Mutating a minibinder against a Paenibacillus MPN domain-containing protein

Target, the MPN domain-containing protein from Paenibacillus: MGIEGSPFVSHGCSSRTERAELSAETRSQLLDACQSAYPEEACGVLAGDLPGPAANQADGVVRVTAVYPIRNTASDTAAAFSFHPQDWINTLYRIQKNRQSLVGIYHSHPVQPAFPSEADHQGMQFGSAASYWIISLADRACPVIQPYRWENRAFHPLVLA

Starting binder: MSVEEELDEIRDELNFAFIDILGAVAKLAEKKGLADKEINDIMIGALLKYKKAANKFLRDVAEYYEKKEKKRKKR

Computed backbone of the complex, before any changes:
């Protein structure tokens, strides 16, 4: 019957070619934003302090240092997300003023695991250089955070450290 | 001031100007009745194309001047 106590979030993996870094403080901020929206999908953007806007930087690491929640205006907020356009523009200004770079886009799955849905695939038809983060609250006591990169029309998981 | 520092200032100016343009386009799209997701898709696509092109161009210029400076100093 249902999964007995979710496993803890995996630690840094031995695969060093493609990974992401998320401090304990920033992780708490991300999870708080997602839990506060439950049972609706939370969404927003993630920023880093380093120059370099994309998941595929020279050392292959996406470093997240800030979380910017954005109002979800999808018509079915339990199954999809879309950014409130003005909130997103204001967030881009904040990121630029703070001398940060947009490094990721995130949303939560209130009941599904942290795998991309068909809607997530359809939303990526225009491509994205930023990493794509899914937070599953299927087990609210043990959320799962899974970052991806979009390449060759598919989501490829990143190792979260 | 180094070429890299001047190019960083130019990048900041370009980024702010591009965000202004995105904001104007988003407002027009809202006025024309596009759904928020359609507006998001247009803006994400434009932002990623802009960032890729701008970063590549400025990086190429910086590399050019770094090579030129190294040749001068080796003389």
């Amino acid at each position: 019957m249902g999964i007995e106590g979710s496993p803890f979030v995996s630690h840094g993996c031995s695969s060093r070619t493609e990974r992401a870094e998320l401090s304990a403080e920033t992780r708490s901020q991300l999870l708080d934003a997602c839990q506060s929206a439950y049972p609706e999908e939370a969404c927003g953007v993630l920023a880093g302090d380093l120059p370099g806007p994309a998941a595929n930087q020279a050392d292959g690491v996406v470093r997240v240092t800030a979380v910017y929640p954005i109002r979800n205006t999808a018509s079915d907020t339990a199954a999809a997300f879309s950014f409130h356009p003005q909130d997103w523009i204001n967030t881009l200004y904040r990121i630029q003023k703070n001398r940060q770079s947009l490094v990721g886009i995130y949303h939560s799955h209130p009941v599904q695991p942290a795998f991309p849905s068909e809607a997530d695939h359809q939303g990526m038809q225009f491509g994205s250089a930023a990493s794509y983060w899914i937070i599953s609250l299927a087990d609210r006591a043990c959320p799962v955070i899974q970052p991806y990169r979009w390449e060759n029309r598919a989501f490829h998981p990143l190792v979260l450290a | 001031m180094s070429v890299e520092e001047e190019l960083d200032e130019i990048r900041d100016e370009l980024n702010f100007a591009f965000i202004d343009i995105l904001g104007a386009v988003a407002k027009l799209a809202e006025k024309k009745g596009l759904a928020d997701k359609e507006i998001n898709d247009i803006m994400i696509g434009a932002l990623l194309k802009y960032k890729k092109a701008a970063n590549k161009f400025l990086r190429d210029v910086a590399e050019y001047y770094e090579k030129k400076e190294k040749k001068r100093k080796k003389r």

Every structure and every effect on binding described here came from computational prediction, not from a laboratory experiment.

(1) The mutation p.Asp12Glu was flagged as a possible loss of predicted affinity against the parent sequence, meaning the best design so far, here the starting binder. Asp12, in the binder's first helix, hydrogen-bonded to the target's Gln96. Glutamate, one methylene longer, kept that bond and added a salt bridge to the target's Arg99. The contacts therefore did not explain the loss, a reminder that an extra salt bridge need not improve a design. The mutant was dropped.

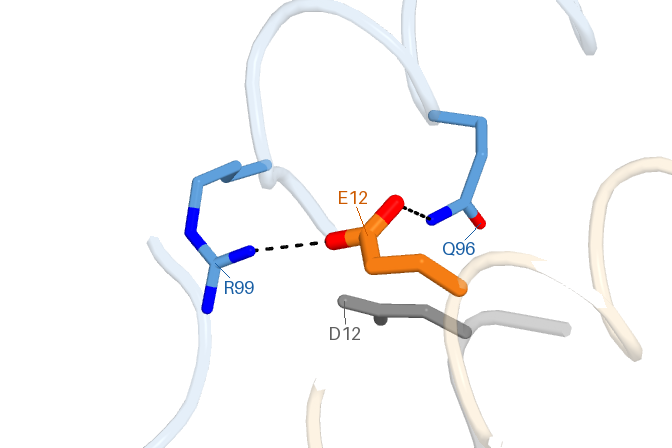
The p.Asp12Glu site with target Gln96 and Arg99, showing, as in all the close-ups, the old side chain in gray, the new one in orange and target residues in blue. Throughout, dashed lines are the polar contacts of just the one model drawn; a bond that most other predictions lack is treated as absent in the text.

(2) The mutation p.Ala62Tyr was predicted to make the binder tighter than the parent sequence. Ala62, in the second helix, had no lasting contact with the target, whereas tyrosine rested against Ala54 in a target loop. Elsewhere, binder Asp8 gained a salt bridge to target Arg99. The large ring probably reached a surface that a methyl group could not, giving the binder another hold on this loop. This mutant became the parent sequence.

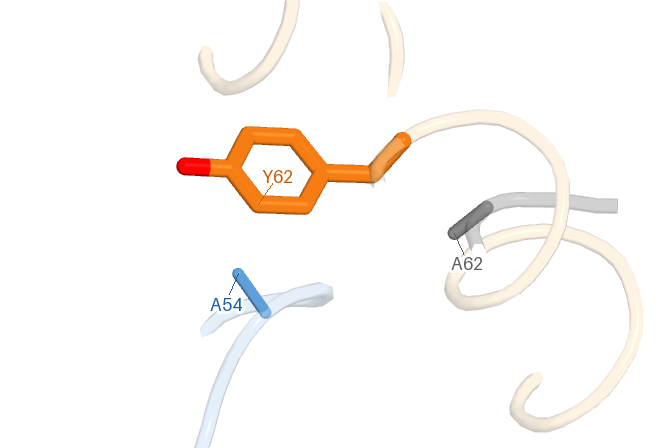
The p.Ala62Tyr site with target Ala54.

(3) Next came p.Asp36Thr+p.Ile44Pro, and the result was a far looser binder in the prediction. Both positions lay in the second helix. Asp36 had hydrogen-bonded to target Thr73 and leaned on Pro85, and threonine did neither. Ile44 had touched target Trp88 and Ile105, while proline kept only Trp88. The binder shifted, and its first helix traded contacts with target Leu50 and Pro53 for others with Ser6 and Phe8. Proline lacks the backbone amide hydrogen that a helix needs, so either mutation could have done the damage. Neither was kept.

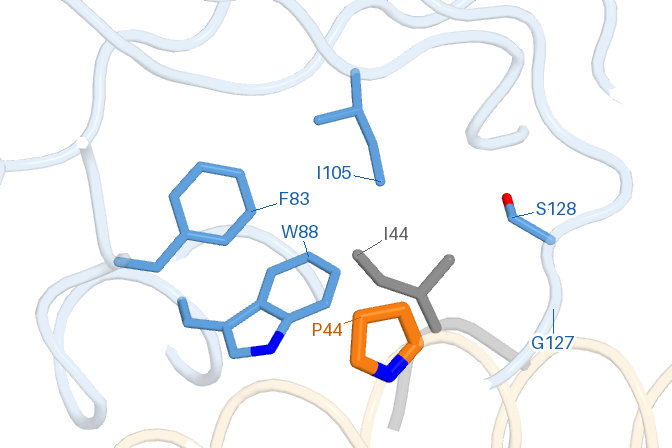
The p.Ile44Pro site with target Phe83, Trp88, Ile105, Gly127 and Ser128.

(4) Swapping in p.Asp8Asn+p.Asp12Arg left a binder expected to be weaker. In the parent sequence, both first-helix aspartates formed salt bridges with target Arg99. Neutral Asn8 lost its bridge and only grazed the loop from Pro51 to Pro53. Arg12 hydrogen-bonded to the backbone of target Gln96 but placed its positive charge beside Arg99. Replacing attraction with repulsion plausibly outweighed new contacts elsewhere, including a bond from binder Lys51 to the backbone of target Leu102. The two mutations were not tested separately, and the parent sequence stayed.

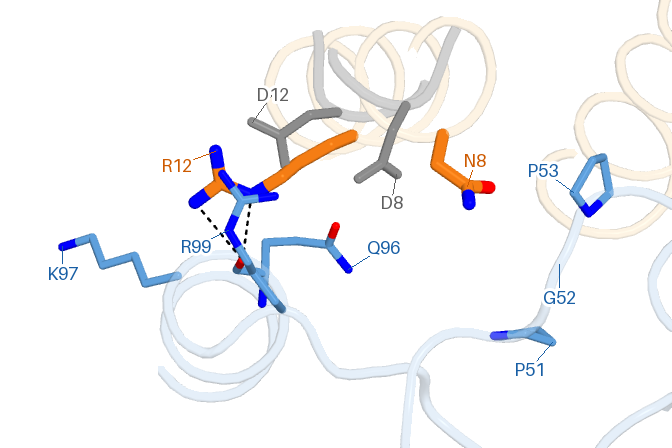
The p.Asp8Asn+p.Asp12Arg sites with target Pro51, Gly52, Pro53, Gln96, Lys97 and Arg99.

(5) The binder was changed by p.Arg11Gln, and predicted binding was impaired. From the first helix, Arg11 had lain against target Leu50 and Pro53 and hydrogen-bonded to the backbone of Pro51. The shorter glutamine merely brushed target Phe8. The binder moved, pulling its Glu4 and Asp8 off Pro53 and its Tyr62 off Ala54. Arginine, with a long stem for packing and a tip that donates hydrogen bonds, seemed to secure this whole loop, and it was retained.

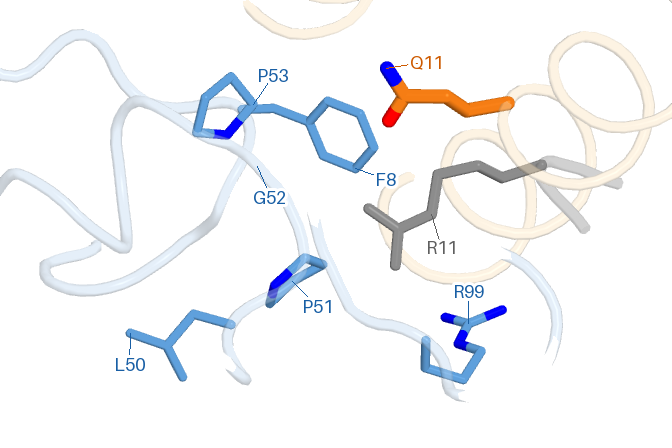
The p.Arg11Gln site with target Phe8, Leu50, Pro51, Gly52, Pro53 and Arg99.

(6) Relative to the parent sequence, p.Asn40Ser gave an equivalent binder in the prediction. Asn40, in the second helix, both touched target Phe83 and hydrogen-bonded to its backbone. Serine kept the touch but lost the bond. Meanwhile, binder Ile44, Leu47 and Leu48 gained contacts with target Phe83, Trp88 and Ser128, respectively, which may have compensated. With no net gain, the mutation was not carried forward.

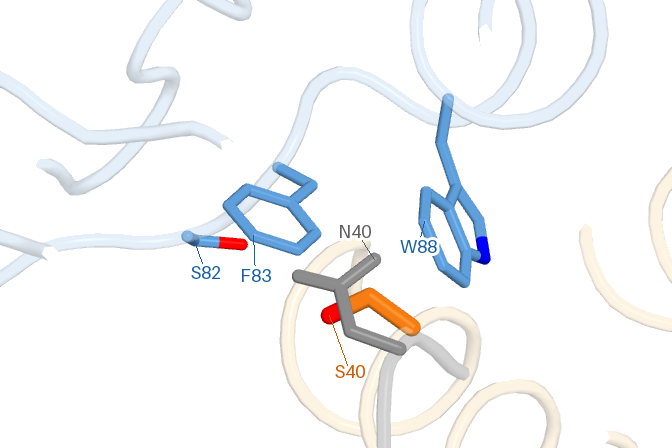
The p.Asn40Ser site with target Ser82, Phe83 and Trp88.

(7) The pair p.Glu4Gln+p.Arg59Asn was flagged for a possible drop in computed affinity. Glu4, early in the first helix, had rested on target Pro53 and Ala54, but glutamine only skimmed Pro53. Arg59, in the second helix, had faint contact with Pro53 and Ala55, and asparagine held none. Binder Asp8 also lost Pro53 and its bridge to Arg99, while Arg11 lost Leu50. A slacker hold on the loop was a likely cause, though neither mutation could be singled out. Both were discarded.

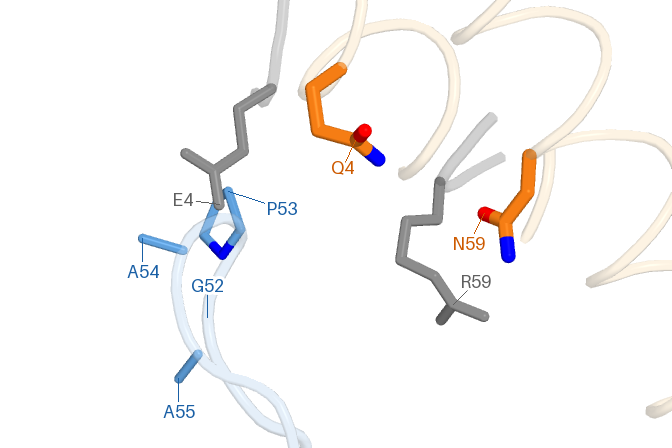
The p.Glu4Gln+p.Arg59Asn sites with target Gly52, Pro53, Ala54 and Ala55.

(8) The combination p.Arg11Gln+p.Asn15Asp was predicted to make the binder far looser than the parent sequence. As in mutant 5, Gln11 gave up the target loop and the binder shifted. One helical turn along, Asp15 still touched target Gln96 but lacked the hydrogen bond that Asn15 had made. Because p.Arg11Gln alone cost less, the second mutation appeared to add harm, perhaps because an aspartate side chain normally cannot donate a hydrogen bond as asparagine can. The parent sequence was unchanged.

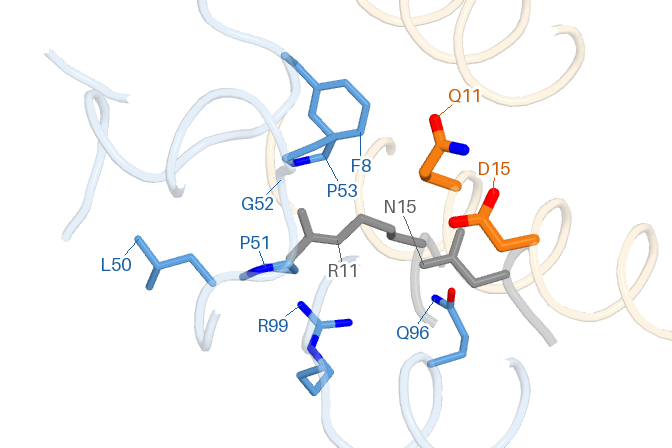
The p.Arg11Gln+p.Asn15Asp sites with target Phe8, Leu50, Pro51, Gly52, Pro53, Gln96 and Arg99.

(9) With p.Leu7His under evaluation, the modelled binder was looser than the parent sequence. Leu7, in the first helix, had only marginal contact with target Pro53, and histidine made no stable contact. Yet binder Glu4 and Asp8 also left Pro53, and Arg11 lost its bond to the Pro51 backbone. Leucine may have helped position these neighbors in a way that the more polar ring could not, and it stayed.

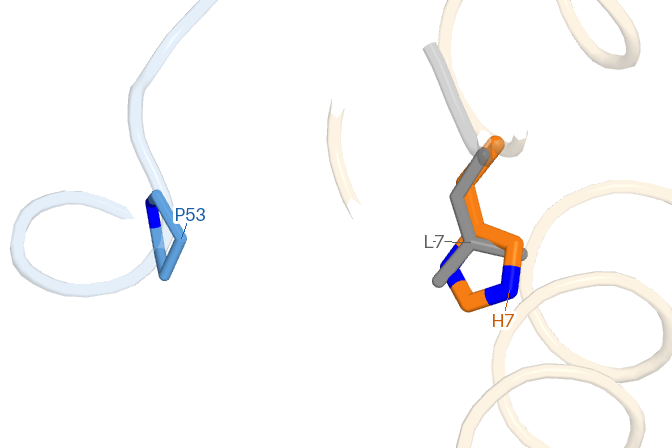
The p.Leu7His site with target Pro53.

(10) Swapping in p.Glu4Leu+p.Ile44Tyr left predicted binding about as good as before. Leu4 lost the glutamate's contacts with target Pro53 and Ala54, and binder Asp8 and Arg11 also lost interactions. Tyr44, however, kept the contacts with target Trp88 and Ile105 and added packing and a hydrogen bond to Ser128. Binder Leu22, Lys37 and Asn40 gained contacts too. Gains in one region may have offset losses in the other, and the pair was not adopted.

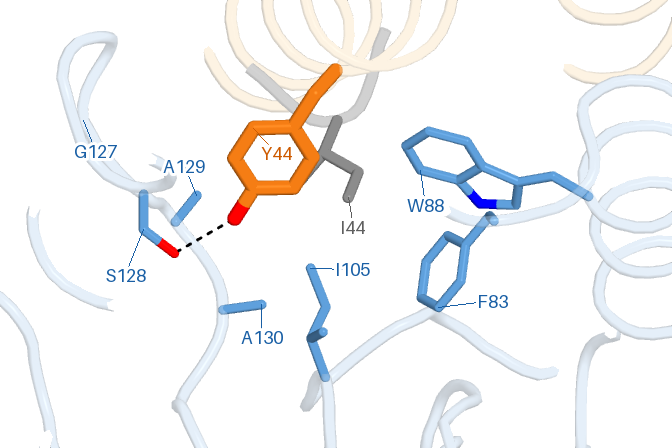
The p.Ile44Tyr site with target Phe83, Trp88, Ile105, Gly127, Ser128, Ala129 and Ala130.

(11) The binder was changed by p.Glu30Gln, with no net effect on computed binding. Glu30, late in the first helix, only just reached target Pro85. Glutamine, of the same length but uncharged, sat more firmly against it, and binder Leu47 gained contact with target Trp88. The negative charge thus seemed dispensable here, but removing it earned nothing, so the parent sequence stood.

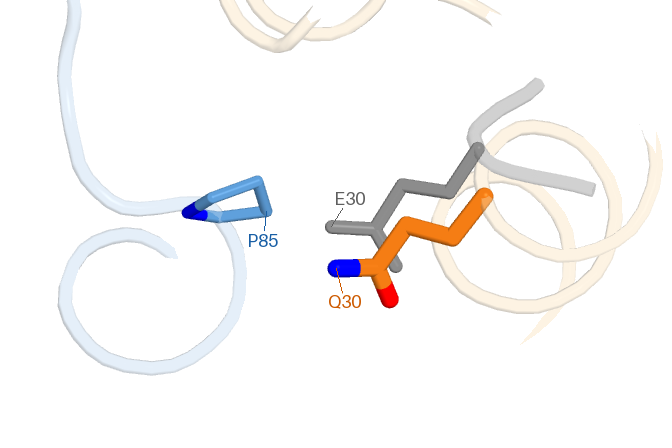
The p.Glu30Gln site with target Pro85.

(12) Relative to the parent sequence, p.Asp8Met+p.Lys37Arg made a binder predicted to be comparable. Met8 kept contact with target Pro53 and lay against Arg99 in place of the salt bridge. In the second helix, Lys37 had touched only target Ser82. Arginine also reached Ala79, Phe81 and Gly123 and hydrogen-bonded to the Phe81 backbone. That broader footprint may have been balanced by the lost bridge and by binder Arg11 leaving Pro53. Neither mutation was kept.

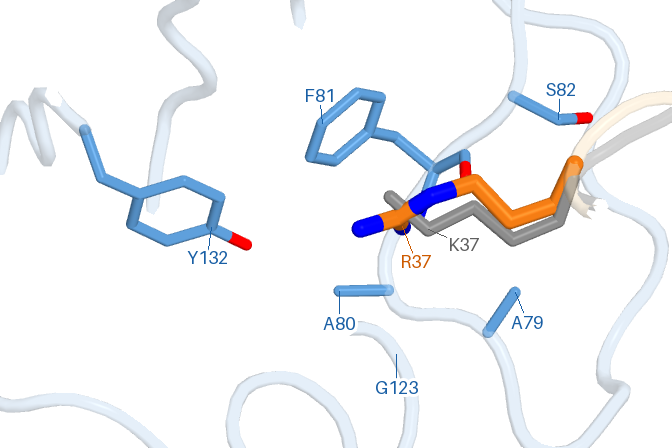
The p.Lys37Arg site with target Ala79, Ala80, Phe81, Ser82, Gly123 and Tyr132.

(13) The mutation p.Glu30Asp was flagged as a possible loss of modelled affinity. The shorter aspartate gave up the light contact with target Pro85, and the binder shifted. Its Ala26 and Ile42 gained contacts with target Ile89 and Phe126, but Glu4, Asp8 and Arg11 lost contacts with the Leu50 to Pro53 loop. Since glutamine had been tolerated, length or aspartate's poorer fit in helices probably mattered more than charge. Glu30 remained.

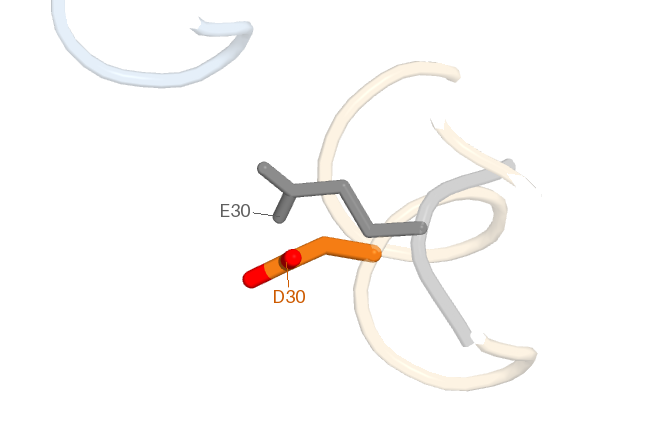
The p.Glu30Asp site with the old binder laid onto the new pose, where no target residue was near enough to draw.

(14) The pair p.Ala26Val+p.Ile44Val was predicted to make the binder tighter than the parent sequence. In the first helix, Ala26 had scarcely reached target Ile89, whereas valine nestled against both Pro85 and Ile89. The smaller Val44 kept target Trp88 and exchanged Ile105 for Met124 and Phe126. Binder Leu22 gained Ile89, and Asn40 and Leu47 gained Trp88, although Asp8 lost its bridge to Arg99 and Arg11 left Pro53. A snugger hydrophobic fit was the likely benefit, but the credit could not be divided between the mutations. This mutant became the parent sequence.

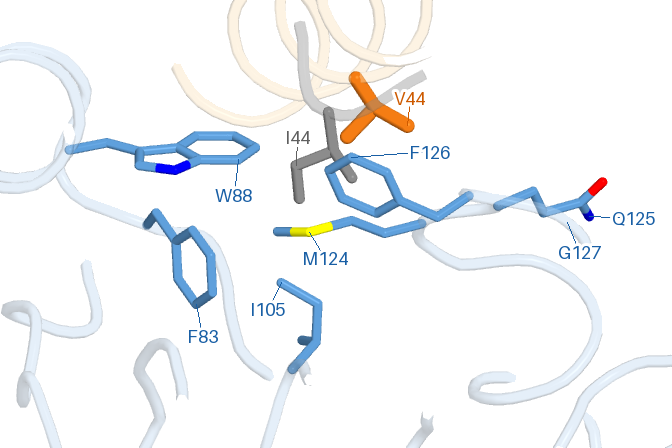
The p.Ile44Val site with target Phe83, Trp88, Ile105, Met124, Gln125, Phe126 and Gly127.

(15) When p.Asp36Leu was evaluated, the computed binder was far looser than the parent sequence. Leucine still touched target Pro85 and lay against Thr73, but it could not hydrogen-bond to the threonine as aspartate had. Binder Asn40 traded its Trp88 contact for a bond to target Ser82, and Asp8 regained its bridge to Arg99. This single mutation suggested that packing could not replace the Thr73 bond, which threonine had also failed to make in mutant 3. Asp36 was retained.

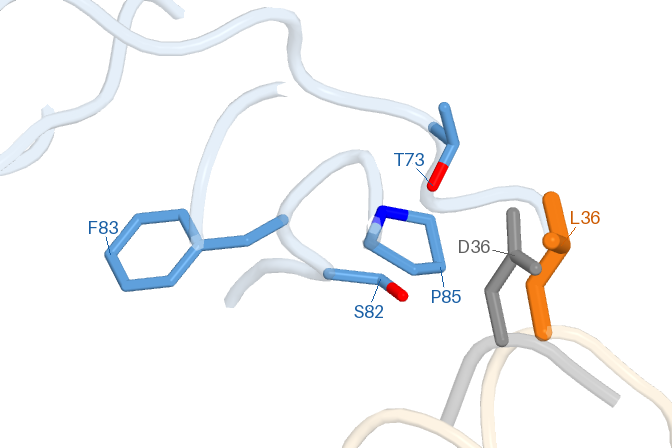
The p.Asp36Leu site with target Thr73, Ser82, Phe83 and Pro85.

(16) Swapping in p.Asp36Leu+p.Tyr62Asp left a binder expected to be much weaker. Leu36 again lacked the bond to target Thr73, and the short, charged Asp62 lost the tyrosine's contact with Ala54. The binder shifted, its Val26 leaving target Pro85 and its Asn40 no longer resting on Phe83. Since p.Asp36Leu was already very costly alone, the share due to p.Tyr62Asp was unclear. Both were discarded.

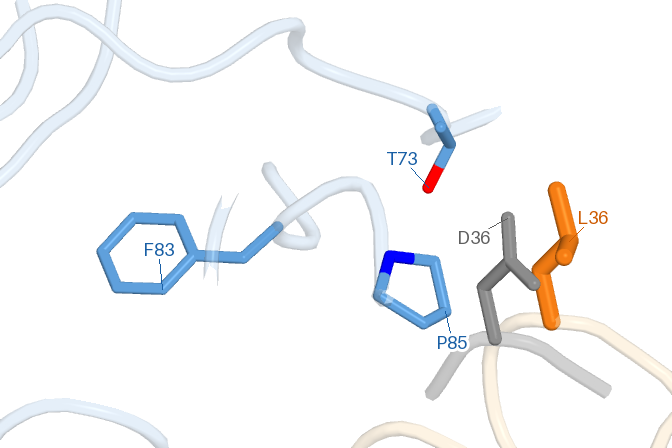
The p.Asp36Leu site with target Thr73, Phe83 and Pro85.

The best design overall was mutant 14, carrying p.Ala26Val+p.Ile44Val+p.Ala62Tyr. It was predicted to bind far better than the starting binder, and its interface was modelled with confidence.

Final binder: MSVEEELDEIRDELNFAFIDILGAVVKLAEKKGLADKEINDIMVGALLKYKKAANKFLRDVYEYYEKKEKKRKKR

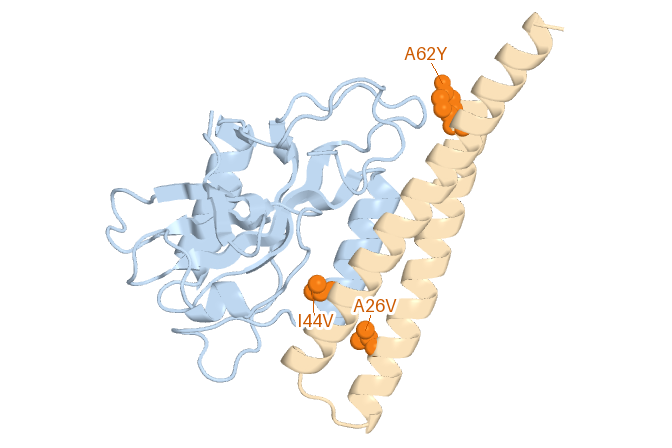
The whole final complex, with the target in pale blue, the binder in pale orange and the side chains that differ from the start as orange spheres.

The predictions favored a hydrophobic face against the target helix bearing Pro85, Trp88, Ile89, Leu92 and Tyr93. Binder Phe16, Ile19, Leu22, Val26, Ile39, Met43, Val44 and Leu47 supplied it, with Val44, Leu47 and Leu48 also covering target Phe126. Of these, only positions 26 and 44 were varied, and they fared best with valine at both.

Around that face, the predictions favored specific polar partners on the binder: Asp36 for target Thr73, Asn15 for Gln96, and Asp12 for Gln96 and Arg99. Binder Asp20 also bonded to target Tyr93 but was never varied. The target loop from Leu50 to Ala54 was best held by the long, hydrogen-bonding Arg11 and the aromatic Tyr62, apparently supported by Leu7. Binder positions 30 and 40 were more forgiving, accepting glutamine and serine, respectively.

The predictions argued against losing the Thr73 hydrogen bond, shortening the side chain at binder position 11 or 30, lengthening Asp12, or putting histidine at position 7. On the less certain evidence of paired mutations, they also disfavored aspartate at position 15, a positive charge beside target Arg99, and proline within the binder's second helix.